Antibody variants against a bacterial DUF433 protein

The target is a bacterial protein containing a DUF433 domain. The site is a patch of helices and adjoining loops, and the binder is an antibody Fv with heavy and light chains.

Target sequence: MIDWSTCPAVERDPARVSGAWLFCGTRVPVAALFENLEDDASVHQFVEWFPGVTMEQARTVLEQSARSALAVA

Starting design: VH: QVQLVQSGAEVKKPGASVKVSCKGSGYTFTDHWMHWVRQAPGQRLEWIGEIHPDDGYTRYNQKFKGRVTLTVDISASTAYMELSSLRSEDTAVYYCARFNNDITAFDIWGQGTLVTVSS VL: DVVMTQSPLSLPVTPGEPASISCRSSQSLVPRTGNVQLNWYLQKPGQSPQLLIYGVSNRFSGVPDRFSGSGSGTDFTLKISRVEAEDVGVYYCMQMGPSALTFGQGTKVEIK

Predicted starting complex, target first:
Amino acid sequence: MIDWSTCPAVERDPARVSGAWLFCGTRVPVAALFENLEDDASVHQFVEWFPGVTMEQARTVLEQSARSALAVA
Amino acid sequence: QVQLVQSGAEVKKPGASVKVSCKGSGYTFTDHWMHWVRQAPGQRLEWIGEIHPDDGYTRYNQKFKGRVTLTVDISASTAYMELSSLRSEDTAVYYCARFNNDITAFDIWGQGTLVTVSS
Amino acid sequence: DVVMTQSPLSLPVTPGEPASISCRSSQSLVPRTGNVQLNWYLQKPGQSPQLLIYGVSNRFSGVPDRFSGSGSGTDFTLKISRVEAEDVGVYYCMQMGPSALTFGQGTKVEIK
């Protein structure tokens, strides 16, 4: 499981979207990025389709995922 | 008022290229993706591709792969579509359309540019 | 690519009567940002397309309330509760997706 608490591009509020991790300043769950990538969308298409999410935020989430994949358990 | 104004009609021979312009006014040009759509006589609308003016990122319909190039001139608030290796089936009205990401739709369209390809 | 199929392709109507246009996709349209990205455009004679409905059921600014959209999955409908002379033209549904954006064939609405 990725530790999103260390990711500067995302936020969590138990009262918003059932406490899901969201891109800062939006109601867009982090999971939506990965769901769209699995559906063959590019990061640019995701940012086009999800207002309020910036390219920088999407890149930061991807970097967090890459760091977590490299972590030693 | 928000407007998209396109260049005038073109007549081309097969094998030539055409470059259609689309000037945006009344809004911040770099805030909106620009899409291109064409309509051959009696046919449905067909998506060609899109460009984001801020960073120049493009995506194309694979049907046009290698023949279409989308560009922008930010200082002129103008988008361009160039289609090469023209064939008679490329005869169509070509539209630019502004993407509104708040509603995920094309909210403003250019007036259209007729491109006729004939020998 | 997702194929969009409209019916009927020609719809002659009497002014004041309702009209209904069907749009079917070749595969289920997945919601993005809470709504399926299925839009309806009207192309009046000699004009560019104009947006009527976005996100299946939302009327664009300035669109009269006689227009309504509905549907989910593969089946979508545009309804005009009372057709007026200004409503003539060709109606297109459109879907947005990762491969290509695709339009239906169009439904020509005309006064009989």

All structures and binding outcomes here are computed predictions, not laboratory measurements. Numbering is sequential along each chain. Each candidate is made from and compared with the template, the best design so far.

Initially, the heavy chain meets target H44, Q45, E48 and P51, while the light chain's contacts include target N36, D39, W49 and F50.

What follows from mutating heavy R to T at position 59 and heavy F to R at position 99?

Result: The candidate ranks lower. Heavy R59 rested against target Q45, and heavy F99 against target E48. Arginine might seem suited to that glutamate, but the candidate cannot be placed reliably, and neither mutation can be blamed alone.

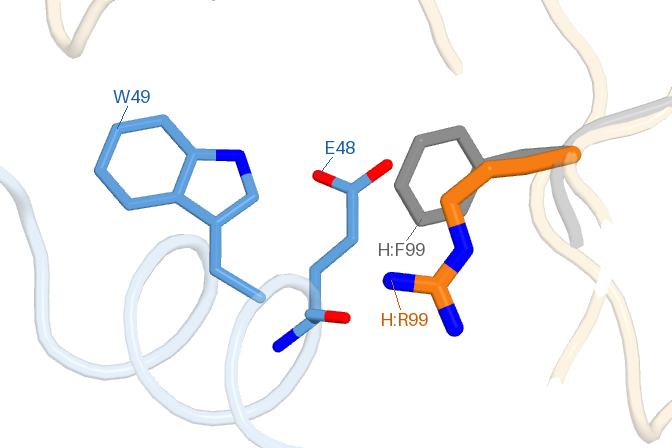
Heavy F to R at position 99, overlaid on the template pose, with the old side chain gray, the new one orange and target E48 and W49 blue. The close-ups each come from a single predicted structure, whose polar contacts are dashed; only those that persist from model to model count as bonds in the text.

How does heavy R to Y at position 59 fare with heavy N to R at position 101?

Result: It scores below the template, with an uncertain pose. The original residues touched target Q45 and P51, respectively, and disturbing either contact could be responsible.

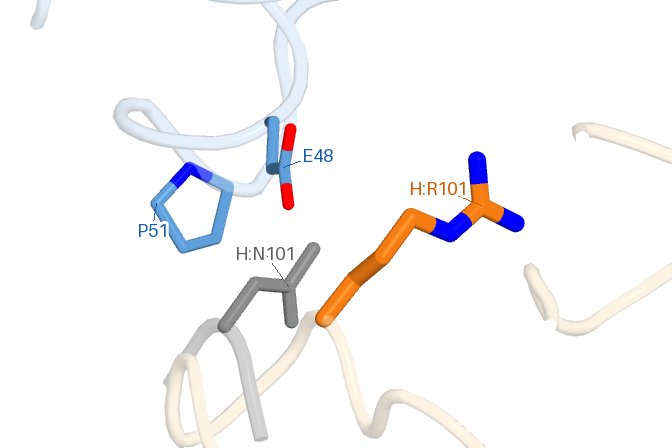
Heavy N to R at position 101, with target E48 and P51.

What about heavy W to R at position 33 plus light M to W at position 96?

Result: This is a poorer predicted binder, with no dependable placement. Heavy W33 lay against target H44 and E48, while light M96 grazed target W49. Losing the first aromatic surface or adding bulk at the second position may hurt.

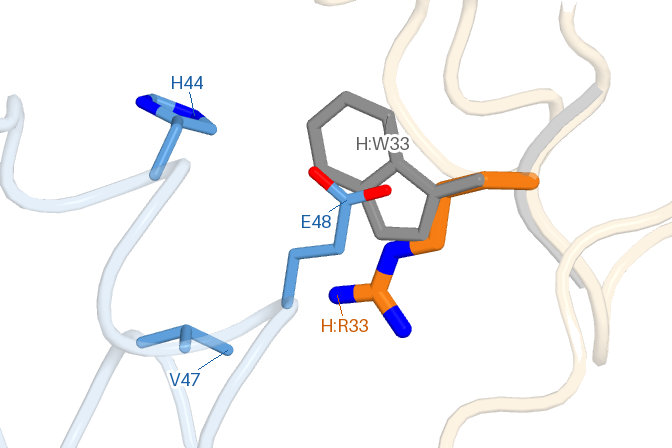
Heavy W to R at position 33, overlaid on the template pose beside target H44, V47 and E48.

Where does heavy D to F at position 55 rank?

Result: It ranks lower. The aspartate hydrogen-bonded to target H44. Phenylalanine's side chain cannot, a plausible cause, although its own contacts are unresolved.

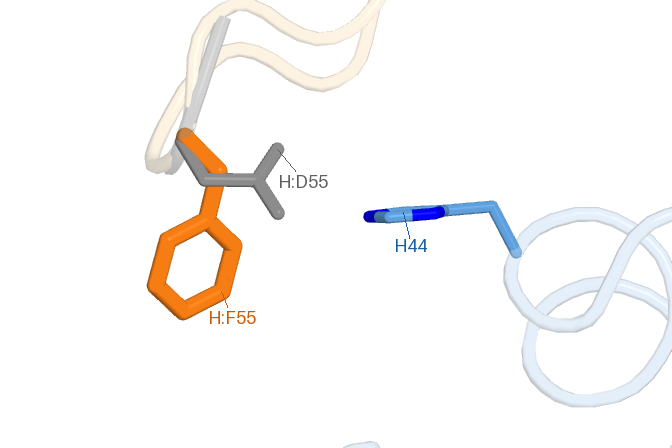
Heavy D to F at position 55, overlaid on the template pose beside target H44.

What happens with heavy E to H at position 50 and heavy R to S at position 59?

Result: The pair scores below the template and has no trustworthy pose. Removing a negative charge near target E48 looks attractive, but the arginine touching target Q45 goes too, and the effects cannot be separated.

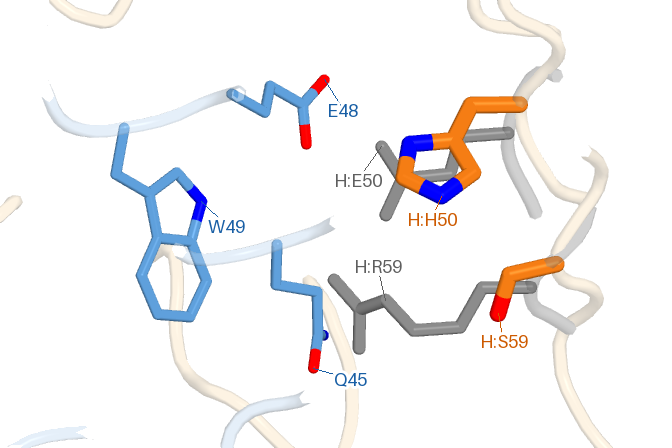
Heavy E to H at position 50 and R to S at position 59, with target Q45, E48 and W49.

What does light R to S at position 32 do?

Result: It gives a poorer predicted binder of uncertain orientation. Arginine hydrogen-bonded to target N36, formed a salt bridge with target D39 and lay along target W49 and F50. Short, neutral serine probably cannot replace that reach and charge.

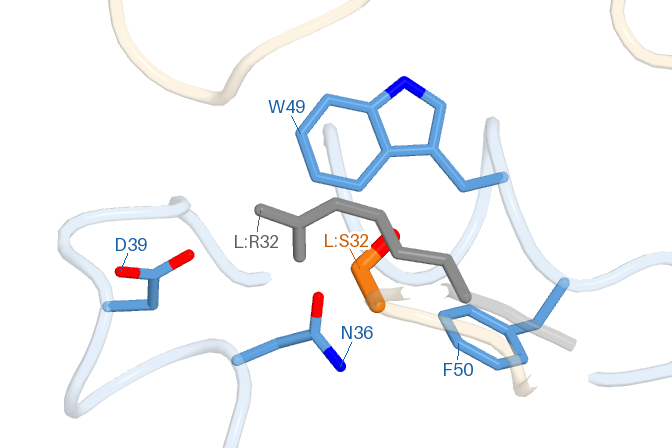
Light R to S at position 32, overlaid on the template pose beside target N36, D39, W49 and F50.

How does heavy R to Y at position 59 fare alone?

Result: It ranks lower, without a reliable pose. Isolating this mutation suggests that flexible arginine fits against target Q45 better than a rigid ring does.

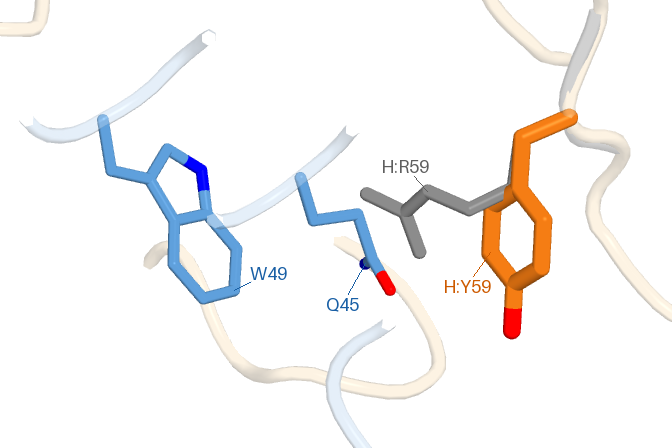
Heavy R to Y at position 59, overlaid on the template pose beside target Q45 and W49.

What comes of heavy W to F at position 33?

Result: The candidate scores above the template and replaces it. Phenylalanine keeps the contacts with target H44 and E48 and adds target M55. Heavy H52 also meets that methionine, heavy D54 forms a salt bridge with target R59, and the backbones of heavy N101 and target G52 hydrogen-bond. Light P98 leaves target D40 and A41. The smaller ring may let the heavy loops settle closer.

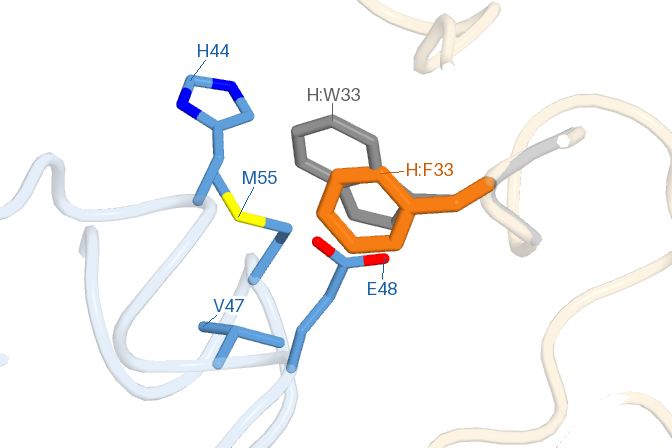
Heavy W to F at position 33, with the old binder overlaid on the new pose beside target H44, V47, E48 and M55.

Where does heavy Y to V at position 57 land?

Result: It ranks lower, and its placement is unclear. Tyrosine hydrogen-bonded to target S42 and leaned on target H44. Valine has neither hydroxyl nor ring, which likely matters here.

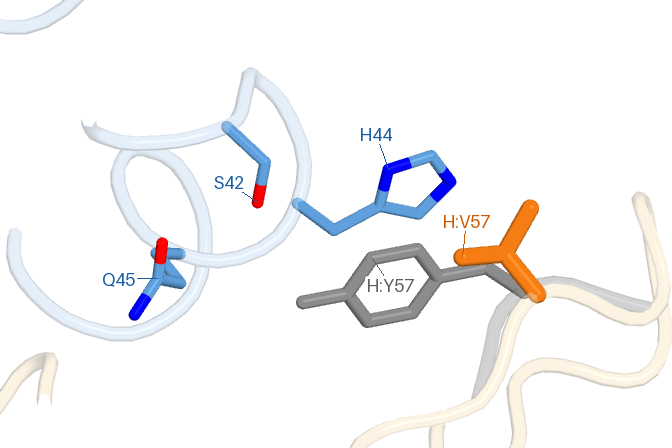
Heavy Y to V at position 57, overlaid on the template pose beside target S42, H44 and Q45.

What about heavy N to D at position 101?

Result: This is a far poorer predicted binder, with no settled pose. Asparagine hydrogen-bonded to the backbone of target V53, alongside its main-chain bond to target G52. Aspartate adds charge and removes a side-chain donor, which may be costly in this template.

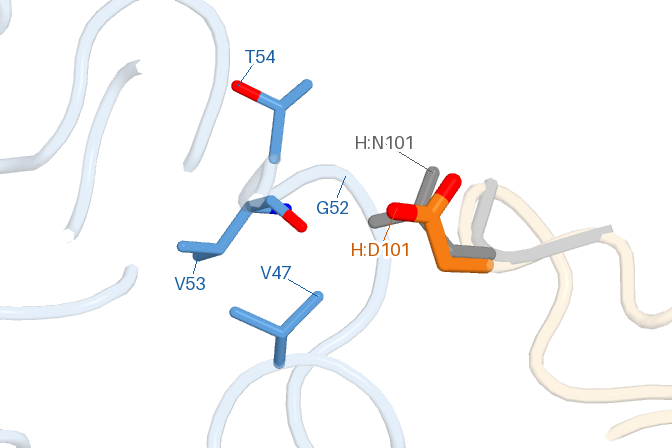
Heavy N to D at position 101, overlaid on the template pose beside target V47, G52, V53 and T54.

What follows from heavy T to G at position 104?

Result: The candidate ranks higher and becomes the template. Threonine pressed against target P51, which glycine only brushes, and light Q37 shifts its hydrogen bond from the backbone of target W49 to that of E48. Extra room or loop flexibility may improve the fit.

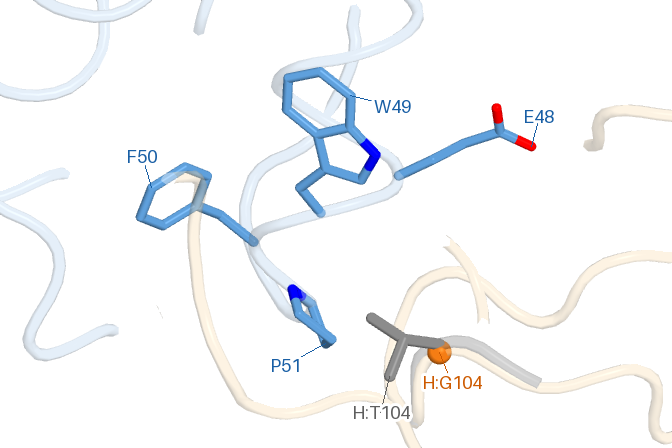
Heavy T to G at position 104, with target E48, W49, F50 and P51.

How does heavy N to D at position 101 fare now, alongside light Q to L at position 37?

Result: It ranks about level, and the template stays. Heavy D101 keeps the bond to target G52 but loses that to V53. Light L37 gives up the bond to target E48, retains target W49 and adds target P51. Leucine's nonpolar contact may compensate, or heavy G104 may make aspartate tolerable.

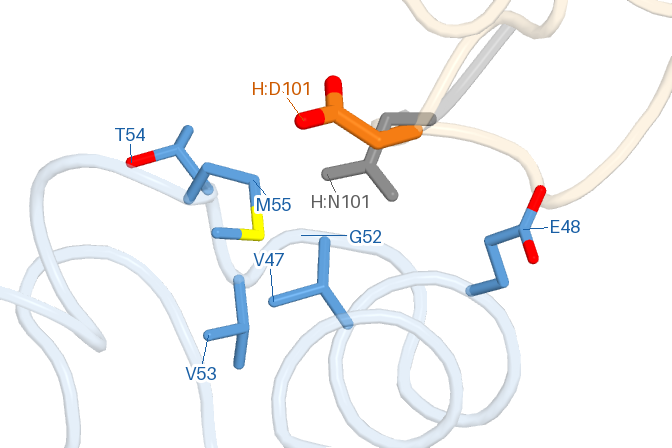
Heavy N to D at position 101, with target residues including G52, V53 and T54.

What does heavy F to H at position 99 do?

Result: It scores below the template. Histidine still touches target E48, but light M96 loses that residue and heavy F33 loses target M55. The smaller, more polar ring may support its neighbours less well.

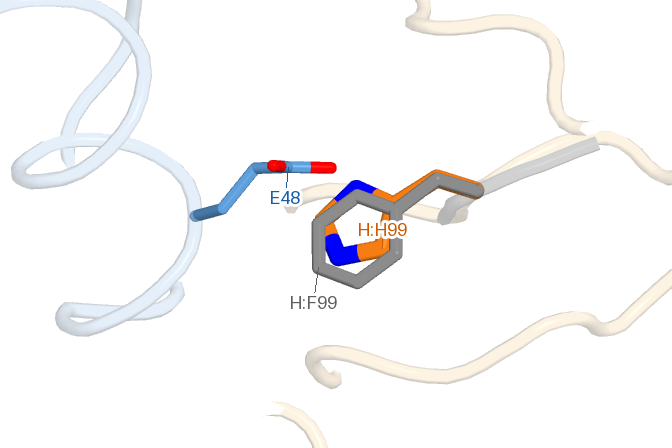
Heavy F to H at position 99, with target E48.

What happens with heavy E to S at position 50 and heavy D to T at position 55?

Result: The candidate ranks far lower and cannot be positioned reliably. Heavy D55 hydrogen-bonded to target H44 and paired with the positive charge of target R59. Losing this may outweigh any relief of repulsion near target E48, though the serine could itself be harmful.

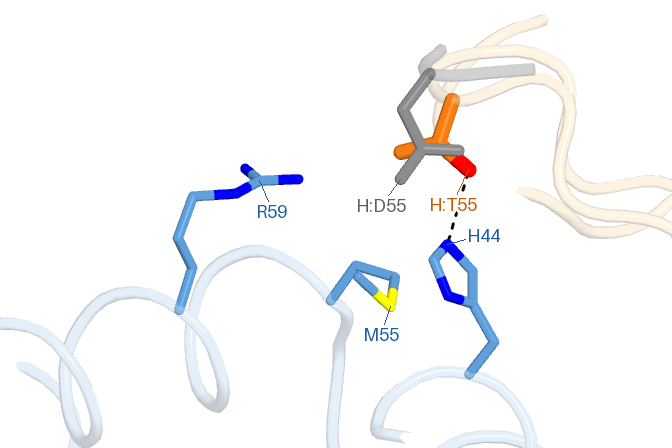
Heavy D to T at position 55, with target H44, M55 and R59.

Where does light N to D at position 35 rank?

Result: It roughly ties with the template and is not carried forward. Asparagine only skimmed target W49 and aspartate makes no consistent contact, suggesting a peripheral position.

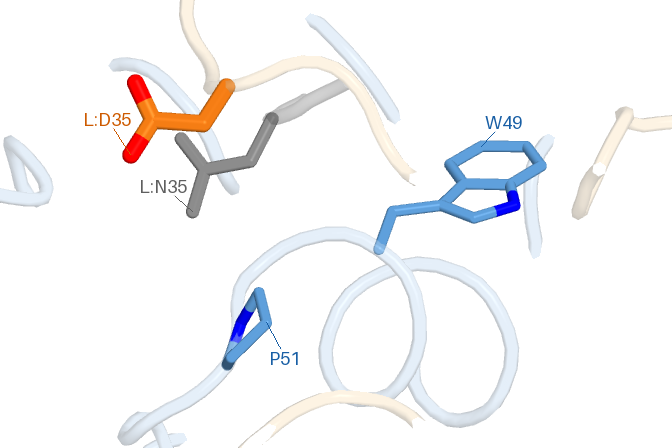
Light N to D at position 35, with target W49 and P51.

What comes of heavy D to R at position 31 with heavy H to Y at position 52?

Result: This is a better predicted binder, and both mutations are kept. Tyrosine retains the contact with target M55 and also reaches target H44, while heavy F33 loses M55. Neither residue at heavy position 31 steadily touches the target. The larger ring is a plausible explanation, but the charge reversal may contribute.

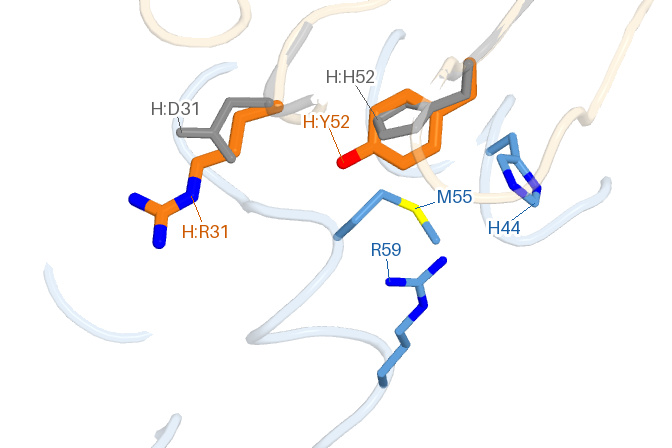
Heavy H to Y at position 52 and D to R at position 31, with target H44, M55 and R59.

This last candidate is the best overall, carrying heavy R31, F33, Y52 and G104. It ranks far higher than the start, and its interface is predicted with moderate confidence.

Final design: VH: QVQLVQSGAEVKKPGASVKVSCKGSGYTFTRHFMHWVRQAPGQRLEWIGEIYPDDGYTRYNQKFKGRVTLTVDISASTAYMELSSLRSEDTAVYYCARFNNDIGAFDIWGQGTLVTVSS VL: DVVMTQSPLSLPVTPGEPASISCRSSQSLVPRTGNVQLNWYLQKPGQSPQLLIYGVSNRFSGVPDRFSGSGSGTDFTLKISRVEAEDVGVYYCMQMGPSALTFGQGTKVEIK

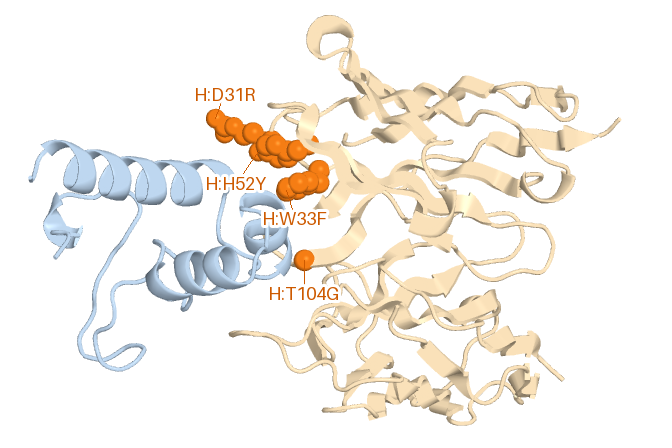
The final complex, with the target pale blue, the binder pale orange and side chains that differ from the start as orange spheres.

The predictions favor aromatic side chains around target H44, E48 and M55: phenylalanine at heavy 33 and 99, and tyrosine at heavy 57 and probably 52. Polar partners surround them. Acidic heavy D54 and D55 face target R59, heavy H35 hydrogen-bonds to target E48, and heavy N101 engages the backbone of target G52 and V53. Long arginines suit heavy 59, beside target Q45, and light 32, beside target N36 and W49, while glycine suits heavy 104 near target P51.

They disfavor shortening light R32 or heavy Y57, replacing heavy D55 or R59, and using tryptophan at heavy 33 or histidine at heavy 99. Aspartate at heavy 101 is a risk that depends on its surroundings. Whether removing the like charge between heavy E50 and target E48 would help remains open, because that position never changes alone.